DUF6301 family protein (Corynebacterium): notes on a minibinder

The target is the DUF6301 family protein from Corynebacterium, in the form shown here: MTTLNTVAKEQLCPLVTLLRDAPKPIPFEEFPALYEQLNWEKNRRRGGFTNYDINLPLAAVNEMRGELSRFNARVSDTIKERGAATQAAVRAAFPEVKQSITECIGFAPTGTPLYEEGADWDLDDGSVIRLAVGENVLEFMFMSKMIADLERYERRTGDRPRPSDGRE
The starting minibinder was: NEELRKQIKEALEIFFGDKDLLIDYLEDEKFTKKIVKYTKEFLDITEVDDETVASIIKSIAKE

This is the structural model for those sequences.
Amino acid sequence: MTTLNTVAKEQLCPLVTLLRDAPKPIPFEEFPALYEQLNWEKNRRRGGFTNYDINLPLAAVNEMRGELSRFNARVSDTIKERGAATQAAVRAAFPEVKQSITECIGFAPTGTPLYEEGADWDLDDGSVIRLAVGENVLEFMFMSKMIADLERYERRTGDRPRPSDGRE
Amino acid sequence: NEELRKQIKEALEIFFGDKDLLIDYLEDEKFTKKIVKYTKEFLDITEVDDETVASIIKSIAKE
């Protein structure tokens, strides 16, 4: 398997546009409705399964102060083996998915993650859509303004927020 | 046995990143069955029944 399987643009655009266009802040209790609109299966608490044709279609959400602070999904197959060859395969798959998200969202990436390799699209409302080059997989991430601002603060200052703050 | 458990534990670390997420999924029997299915496919396990794999996964979650 020399080419990593990724989620097609046609499946990415509904996700990207739903999160781009949702009024912010998004209440956490609305994540089941977001999953329903995407035809994803939710679990009782904070995640579920996407309908993507990948080997591990996991999705997750997080709450902070009543808001949907993170909305994440895998957008490629997940590779079992660790190491440089796996990292290279994930990195090789990144440009195609980055281009797909760019076309879905309507503008080019505005930045990169502080703690990982990837691309960020800053939305006008201060939230961020991210594509991350994970260790074994490409990950889609939505981050609320509250979470994105914590990282913006860390980038400006070098001061890492404490875990007890819940990454505000 | 011990090698199988190790393989499953390593796969679950790739799947979930943190144990709390795994625990959340295992609270729903439908999702437990899906996790077992994905684990067996991911590791190419063909000779172990689903119940045994599920038991191992639940044991790992309780560590």
Structures and binding effects alike came out of a structure prediction model, and nothing described here was tested in a laboratory.

The first candidate carried I14L/Y25K, made on the starting design, which was the first incumbent. It was expected to be a weaker binder, so the incumbent stayed. In the incumbent, Y25 on the binder's helix 2 lay against the target's G48, F49 and L58, and its side chain hydrogen-bonded to the backbone of the target's G48 and A59. Lysine has neither the ring nor the hydroxyl, which probably hurt. I14, on helix 1, held the target's R74 through its own backbone, a bond that leucine need not disturb. The variant's pose was too uncertain to show its new contacts.

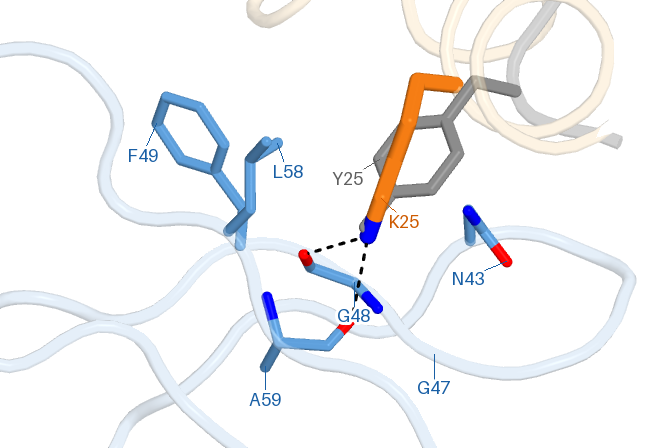
Close-up of Y25K, with the old side chain in gray, the new one in orange and the target's N43, G47, G48, F49, L58 and A59 in blue. Each close-up shows one of several predicted models, with close polar atoms joined by dashes; only those that persist from model to model count as bonds in the text.

The next candidate paired E27K/F42D. Its predicted affinity fell by a large margin, and neither replacement was kept. The binder's E27, on helix 2, had formed a salt bridge with the target's R45, and F42, on helix 3, had rested on the target's loop residues T78, I79 and K80. Lysine puts a positive charge where a negative one had met an arginine, and aspartate swaps a greasy ring for a small charged group. Either change could plausibly do harm, but the pair cannot be separated, and the model gave no reliable view of the new contacts.

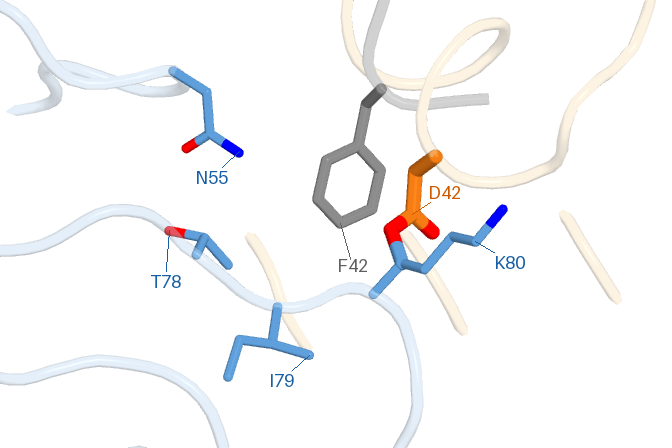
Close-up of F42D, with the target's N55, T78, I79 and K80.

A four-part candidate followed, I14L/F15L/E27L/K30R. The modelled interaction got weaker, and the incumbent was retained. F15, on helix 1, touched the target's L56 with its ring and hydrogen-bonded to R74 through its backbone. K30, on helix 3, made a salt bridge with the target's E41, and arginine would keep that positive charge. E27L is the likelier source of loss, since leucine cannot pair with the target's R45, though that is an inference from charge alone. The variant's own contacts could not be read with confidence.

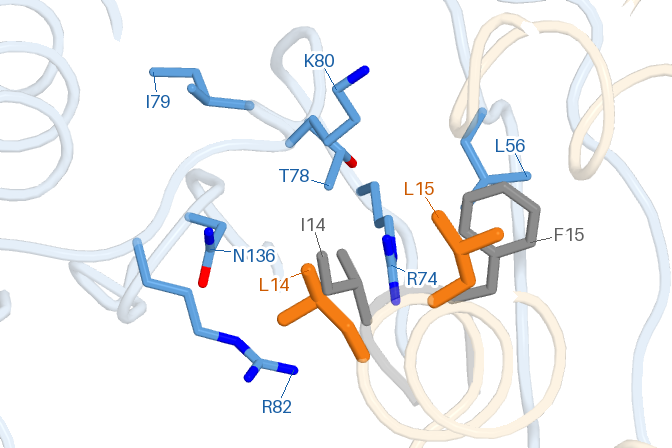
Close-up of I14L and F15L, with the target's L56, R74, T78, I79, K80, R82 and N136.

The next candidate combined F16A/L21M/D24H/E27Q. It was expected to be a far weaker binder and was set aside. In the incumbent, the binder's F16 covered the target's L58, D24 formed salt bridges with R45 and R46, and E27 formed another with R45. L21 was only on the fringe of the target's R46 and A60. The candidate therefore gave up a large hydrophobic side chain and two negative charges facing arginines, which may together account for the size of the drop. No dependable pose emerged to show what replaced them.

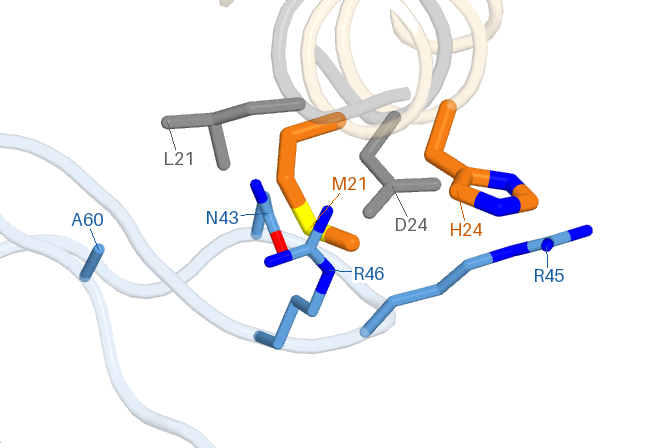
Close-up of D24H and L21M, the variant laid onto the earlier design's pose, with the target's N43, R45, R46 and A60.

Another set of four was F15Y/D18Q/D24F/Y25H. The predicted loss of affinity was again large, and the incumbent stood. D18, in the loop after helix 1, had paired with the target's R46, and D24 with both R45 and R46. Both negative charges were gone in the candidate. Histidine at position 25 is still aromatic, but it is smaller than tyrosine and lacks the hydroxyl. Lost charge pairing is a reasonable explanation, though the shares of the four replacements are unknown and the new arrangement was not clearly resolved.

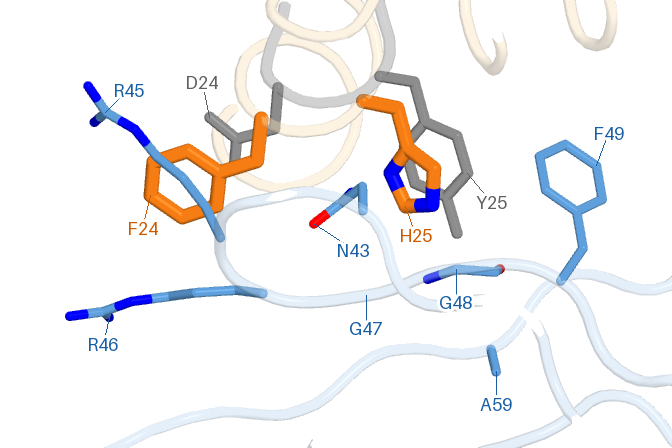
Close-up of Y25H and D24F, with the target's N43, R45, R46, G47, G48, F49 and A59.

F15W/E27Q came next. This candidate was expected to have reduced affinity, and the incumbent was not replaced. Tryptophan is bulkier than the phenylalanine that had met the target's L56, while glutamine is close to glutamate in size but has no charge to offer the target's R45. Losing that charge probably mattered, although the extra bulk at position 15 may have contributed. The model left the variant's contacts unsettled.

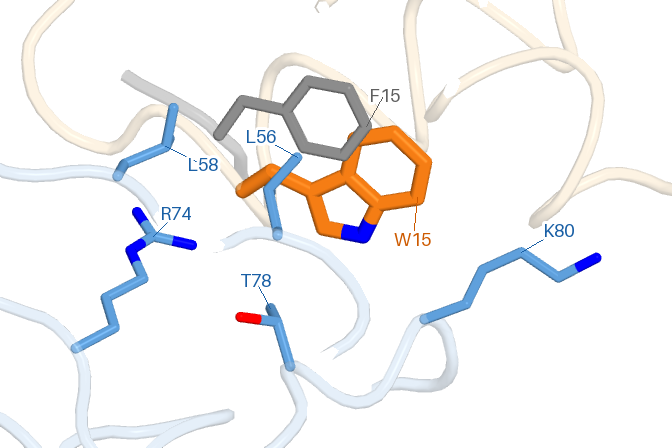
Close-up of F15W, with the target's L56, L58, R74, T78 and K80.

Y25L was tried alone. The modelled interaction got weaker, so tyrosine remained in the incumbent. Because nothing else changed, this loss belongs to position 25. Leucine is hydrophobic and could still sit near the target's F49 and L58, but it has no hydroxyl with which to bond to the backbone of G48 and A59. That missing polar group is the likely reason, even though the candidate's pose was not firm enough to confirm it.

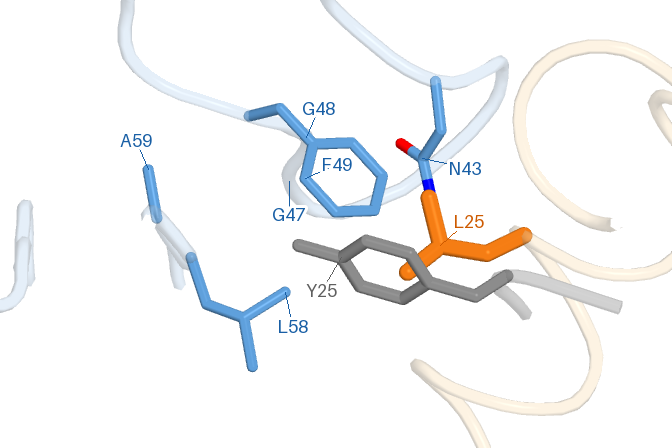
Close-up of Y25L, with the target's N43, G47, G48, F49, L58 and A59.

The following candidate carried F16M/D20Q. It was expected to be a weaker binder and went no further. F16 had lain on the target's L58, and methionine, though hydrophobic, has no aromatic ring. D20, at the start of helix 2, was just within reach of the target's R46, and glutamine removed its negative charge. Losing the ring at position 16 may have been the larger cost, but the two effects were not separated, and the new contacts stayed unclear.

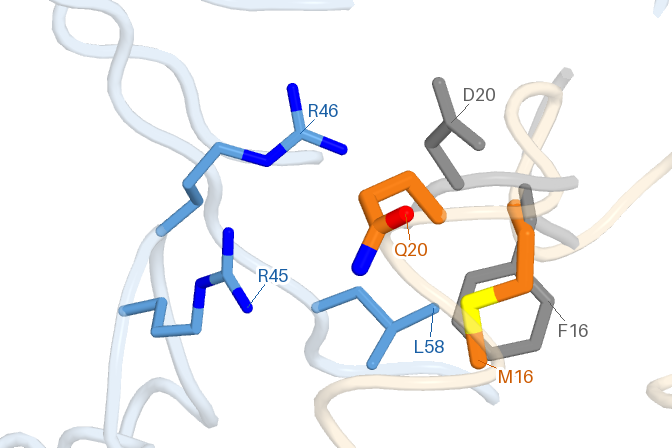
Close-up of F16M and D20Q, with the target's R45, R46 and L58.

D20H/F31Y was next. Its predicted affinity was lower, and both replacements were dropped. F31, on helix 3, had touched the target's E41, K42, N43, G48 and F49. Tyrosine keeps the ring but adds a polar hydroxyl, which may have fitted poorly among those neighbors. Histidine at position 20 also gave up a negative charge near the target's R46. With no trustworthy pose, neither replacement can be singled out.

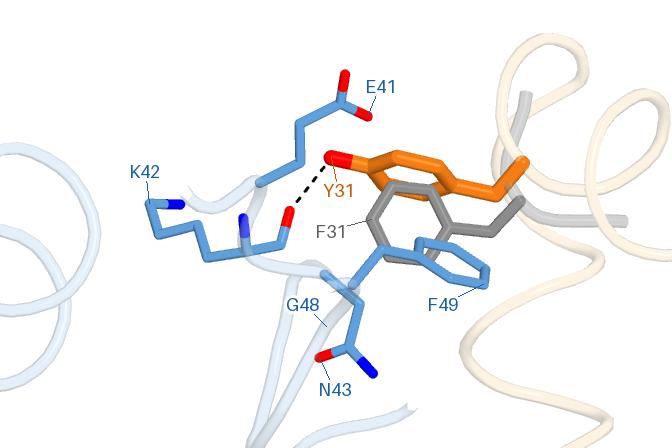
Close-up of F31Y, with the target's E41, K42, N43, G48 and F49.

The next candidate brought together F15A/D20S/F31I/A54E. It was expected to enhance affinity, and it became the incumbent with all four replacements. A15 no longer touched the target's L56 but kept the backbone hydrogen bond to R74, while the binder's F42 now reached L56. S20 gained a hydrogen bond to the target's R46. I31 held E41, N43 and F49 with a smaller side chain, losing K42 and G48. D28 also came to rest against the target's R44. E54, on helix 4, met nothing on the target. The new polar contact at position 20 is one plausible source of the gain, but the four were never tested apart.

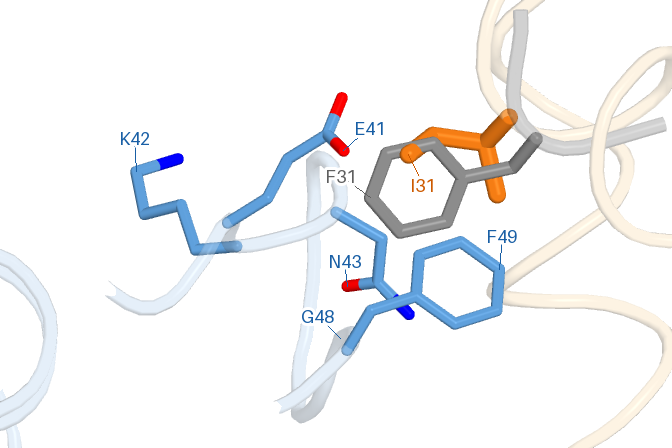
Close-up of F31I, with the target's E41, K42, N43, G48 and F49.

N1S/A15S/G17D/E29D was built on that new incumbent. The candidate was expected to reduce affinity, and the incumbent held. S15 kept the backbone bond to the target's R74, and positions 1 and 29 had no lasting target contact before or after. D17, in the loop after helix 1, came close to the target's E139, where two negative charges would be expected to repel. The binder's I35 also lost its contact with the target's F49. Repulsion at position 17 is the clearest suspect, not a proven cause.

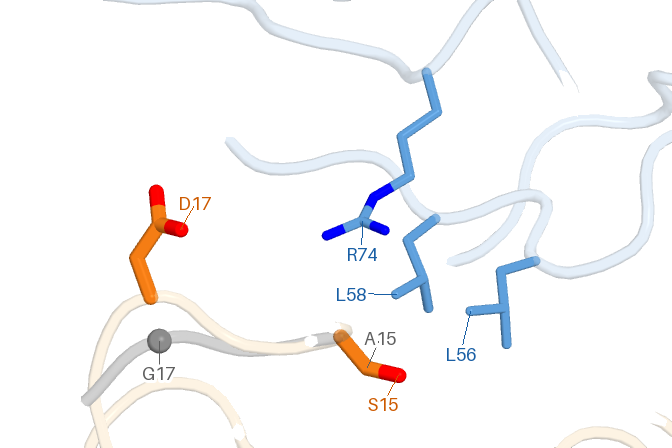
Close-up of A15S and G17D, with the target's L56, L58 and R74.

T39I was a single replacement on helix 3. The modelled interaction got stronger, and I39 was carried forward in the new incumbent. Neither threonine nor isoleucine touched the target in any lasting way, so the contacts do not explain the gain. It can be credited to this position, but not to a direct interaction.

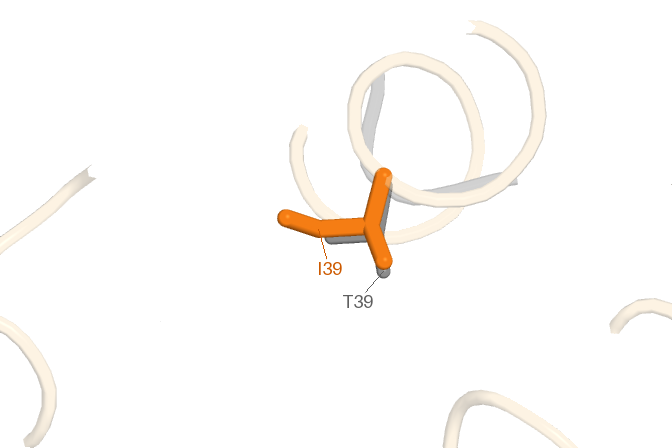
Close-up of T39I, with no target residue close enough to be drawn.

I14V/F42L altered two hydrophobic positions. The candidate was expected to be a much weaker binder, and the incumbent was kept. V14 retained the backbone hydrogen bond to the target's R74 and the contact with N136, but lost K80. L42 held on to K80 alone, where F42 had also covered L56, T78 and I79. The binder's A15 and Y38 picked up L56, which evidently did not make up for the change. Both new side chains are smaller, and lost hydrophobic coverage is the probable reason.

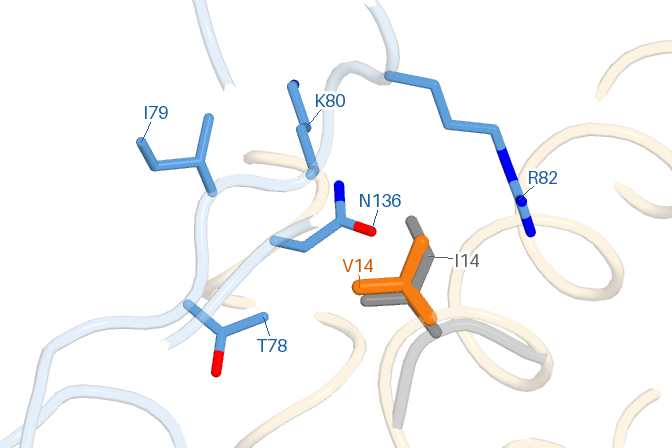
Close-up of I14V, with the target's T78, I79, K80, R82 and N136.

I57F was tested alone on helix 4. It was expected to be a weaker binder, so I57 stayed. Position 57 touched nothing on the target with either side chain. Elsewhere, though, the binder's E27 no longer lay against the target's R45, nor D28 against R44. Those losses accompany the weaker prediction, but the contacts do not show how a distant ring would cause them.

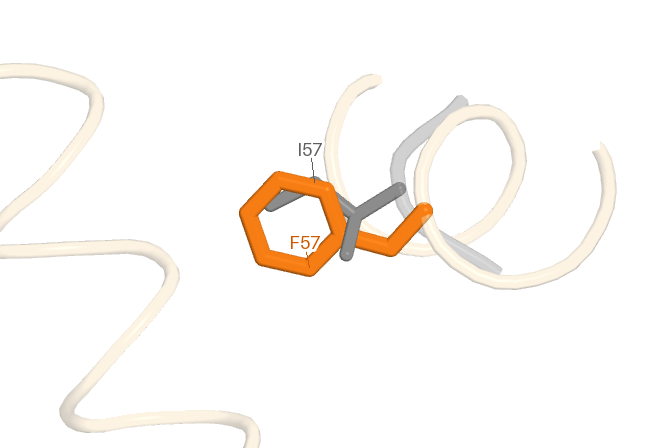
Close-up of I57F, with no target residue close enough to be drawn.

D18S/I35L came next. This candidate was expected to be a stronger binder, and both replacements entered the incumbent. By this stage D18 no longer had a steady partner on the target, so serine gave up no contact there. L35, on helix 3, touched the target's F49 more lightly than I35 had, and the binder's E13 lost a salt bridge with R82. The listed contacts therefore leave the improvement unexplained.

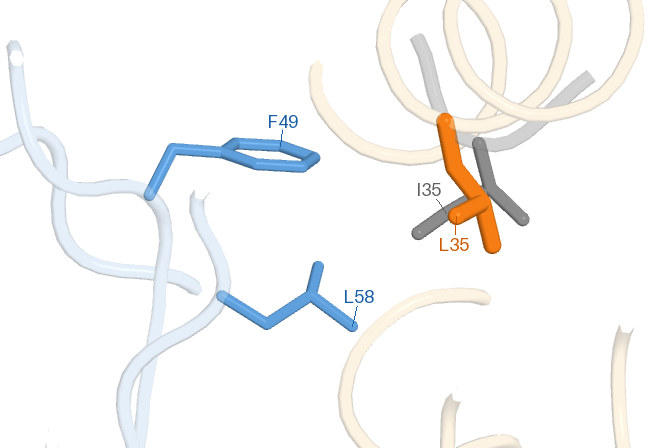
Close-up of I35L, with the target's F49 and L58.

R5Y/K6Q changed two helix 1 positions. Predicted affinity was essentially unchanged, and the incumbent kept R5 and K6. Neither position met the target before or after. The binder's E13 regained its salt bridge with the target's R82, and E27 added contact with R44, yet these brought no clear predicted benefit.

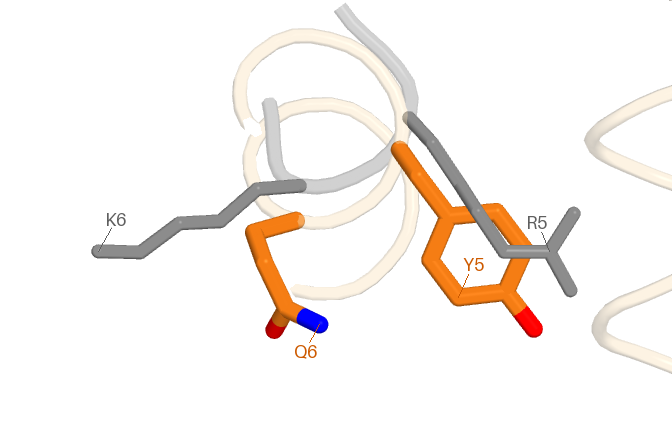
Close-up of R5Y and K6Q, with no target residue close enough to be drawn.

The best design overall was the D18S/I35L candidate, which also carried F15A, D20S, F31I, T39I and A54E. It was expected to bind far more strongly than the starting design: NEELRKQIKEALEIAFGSKSLLIDYLEDEKITKKLVKYIKEFLDITEVDDETVESIIKSIAKE

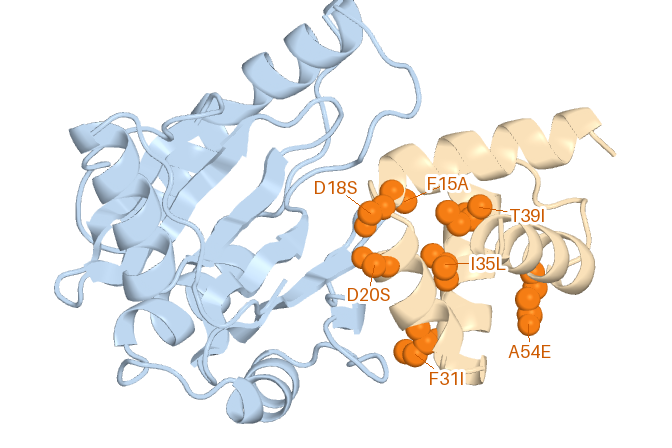
The whole final complex, with the target in pale blue, the binder in pale orange and the side chains that differ from the start as orange spheres.

The predictions favor a binder that meets this target with a few well-placed hydrophobic side chains ringed by negative charge. Y25 is the best-supported position: leucine alone weakened the modelled interaction, and lysine and histidine did no better in company. It calls for a large ring with a hydroxyl, able to cover G48, F49 and L58 and bond to the backbone of G48 and A59. Phenylalanine at 16, against L58, and at 42, against L56 and the T78-I79-K80 loop, also looks worth keeping, although each was only ever changed alongside other positions.

The target's R44, R45 and R46 favor acidic partners, with E27 and D24 the main examples and D28 an untested third. Every replacement of E27 or D24 came in a weaker candidate, always in company. The rule is not absolute, since serine at 20 and at 18 arrived in improved designs. K34, never varied, supplies the opposite charge for the target's E41.

Beside R74, the backbone of positions 14 and 15 does the bonding. A small alanine at 15 is compatible with a strong prediction, while isoleucine at 14 is the safer choice. Isoleucine at 31 suits the patch around E41, N43 and F49, though its own share of the gain is unknown.

What to avoid is positive charge facing the arginines, acidic groups near E139, and shrinking or charging the side chain at 42. Positions away from the interface deserve care too: T39I helped and I57F hurt in the predictions, each on its own and neither through direct contact.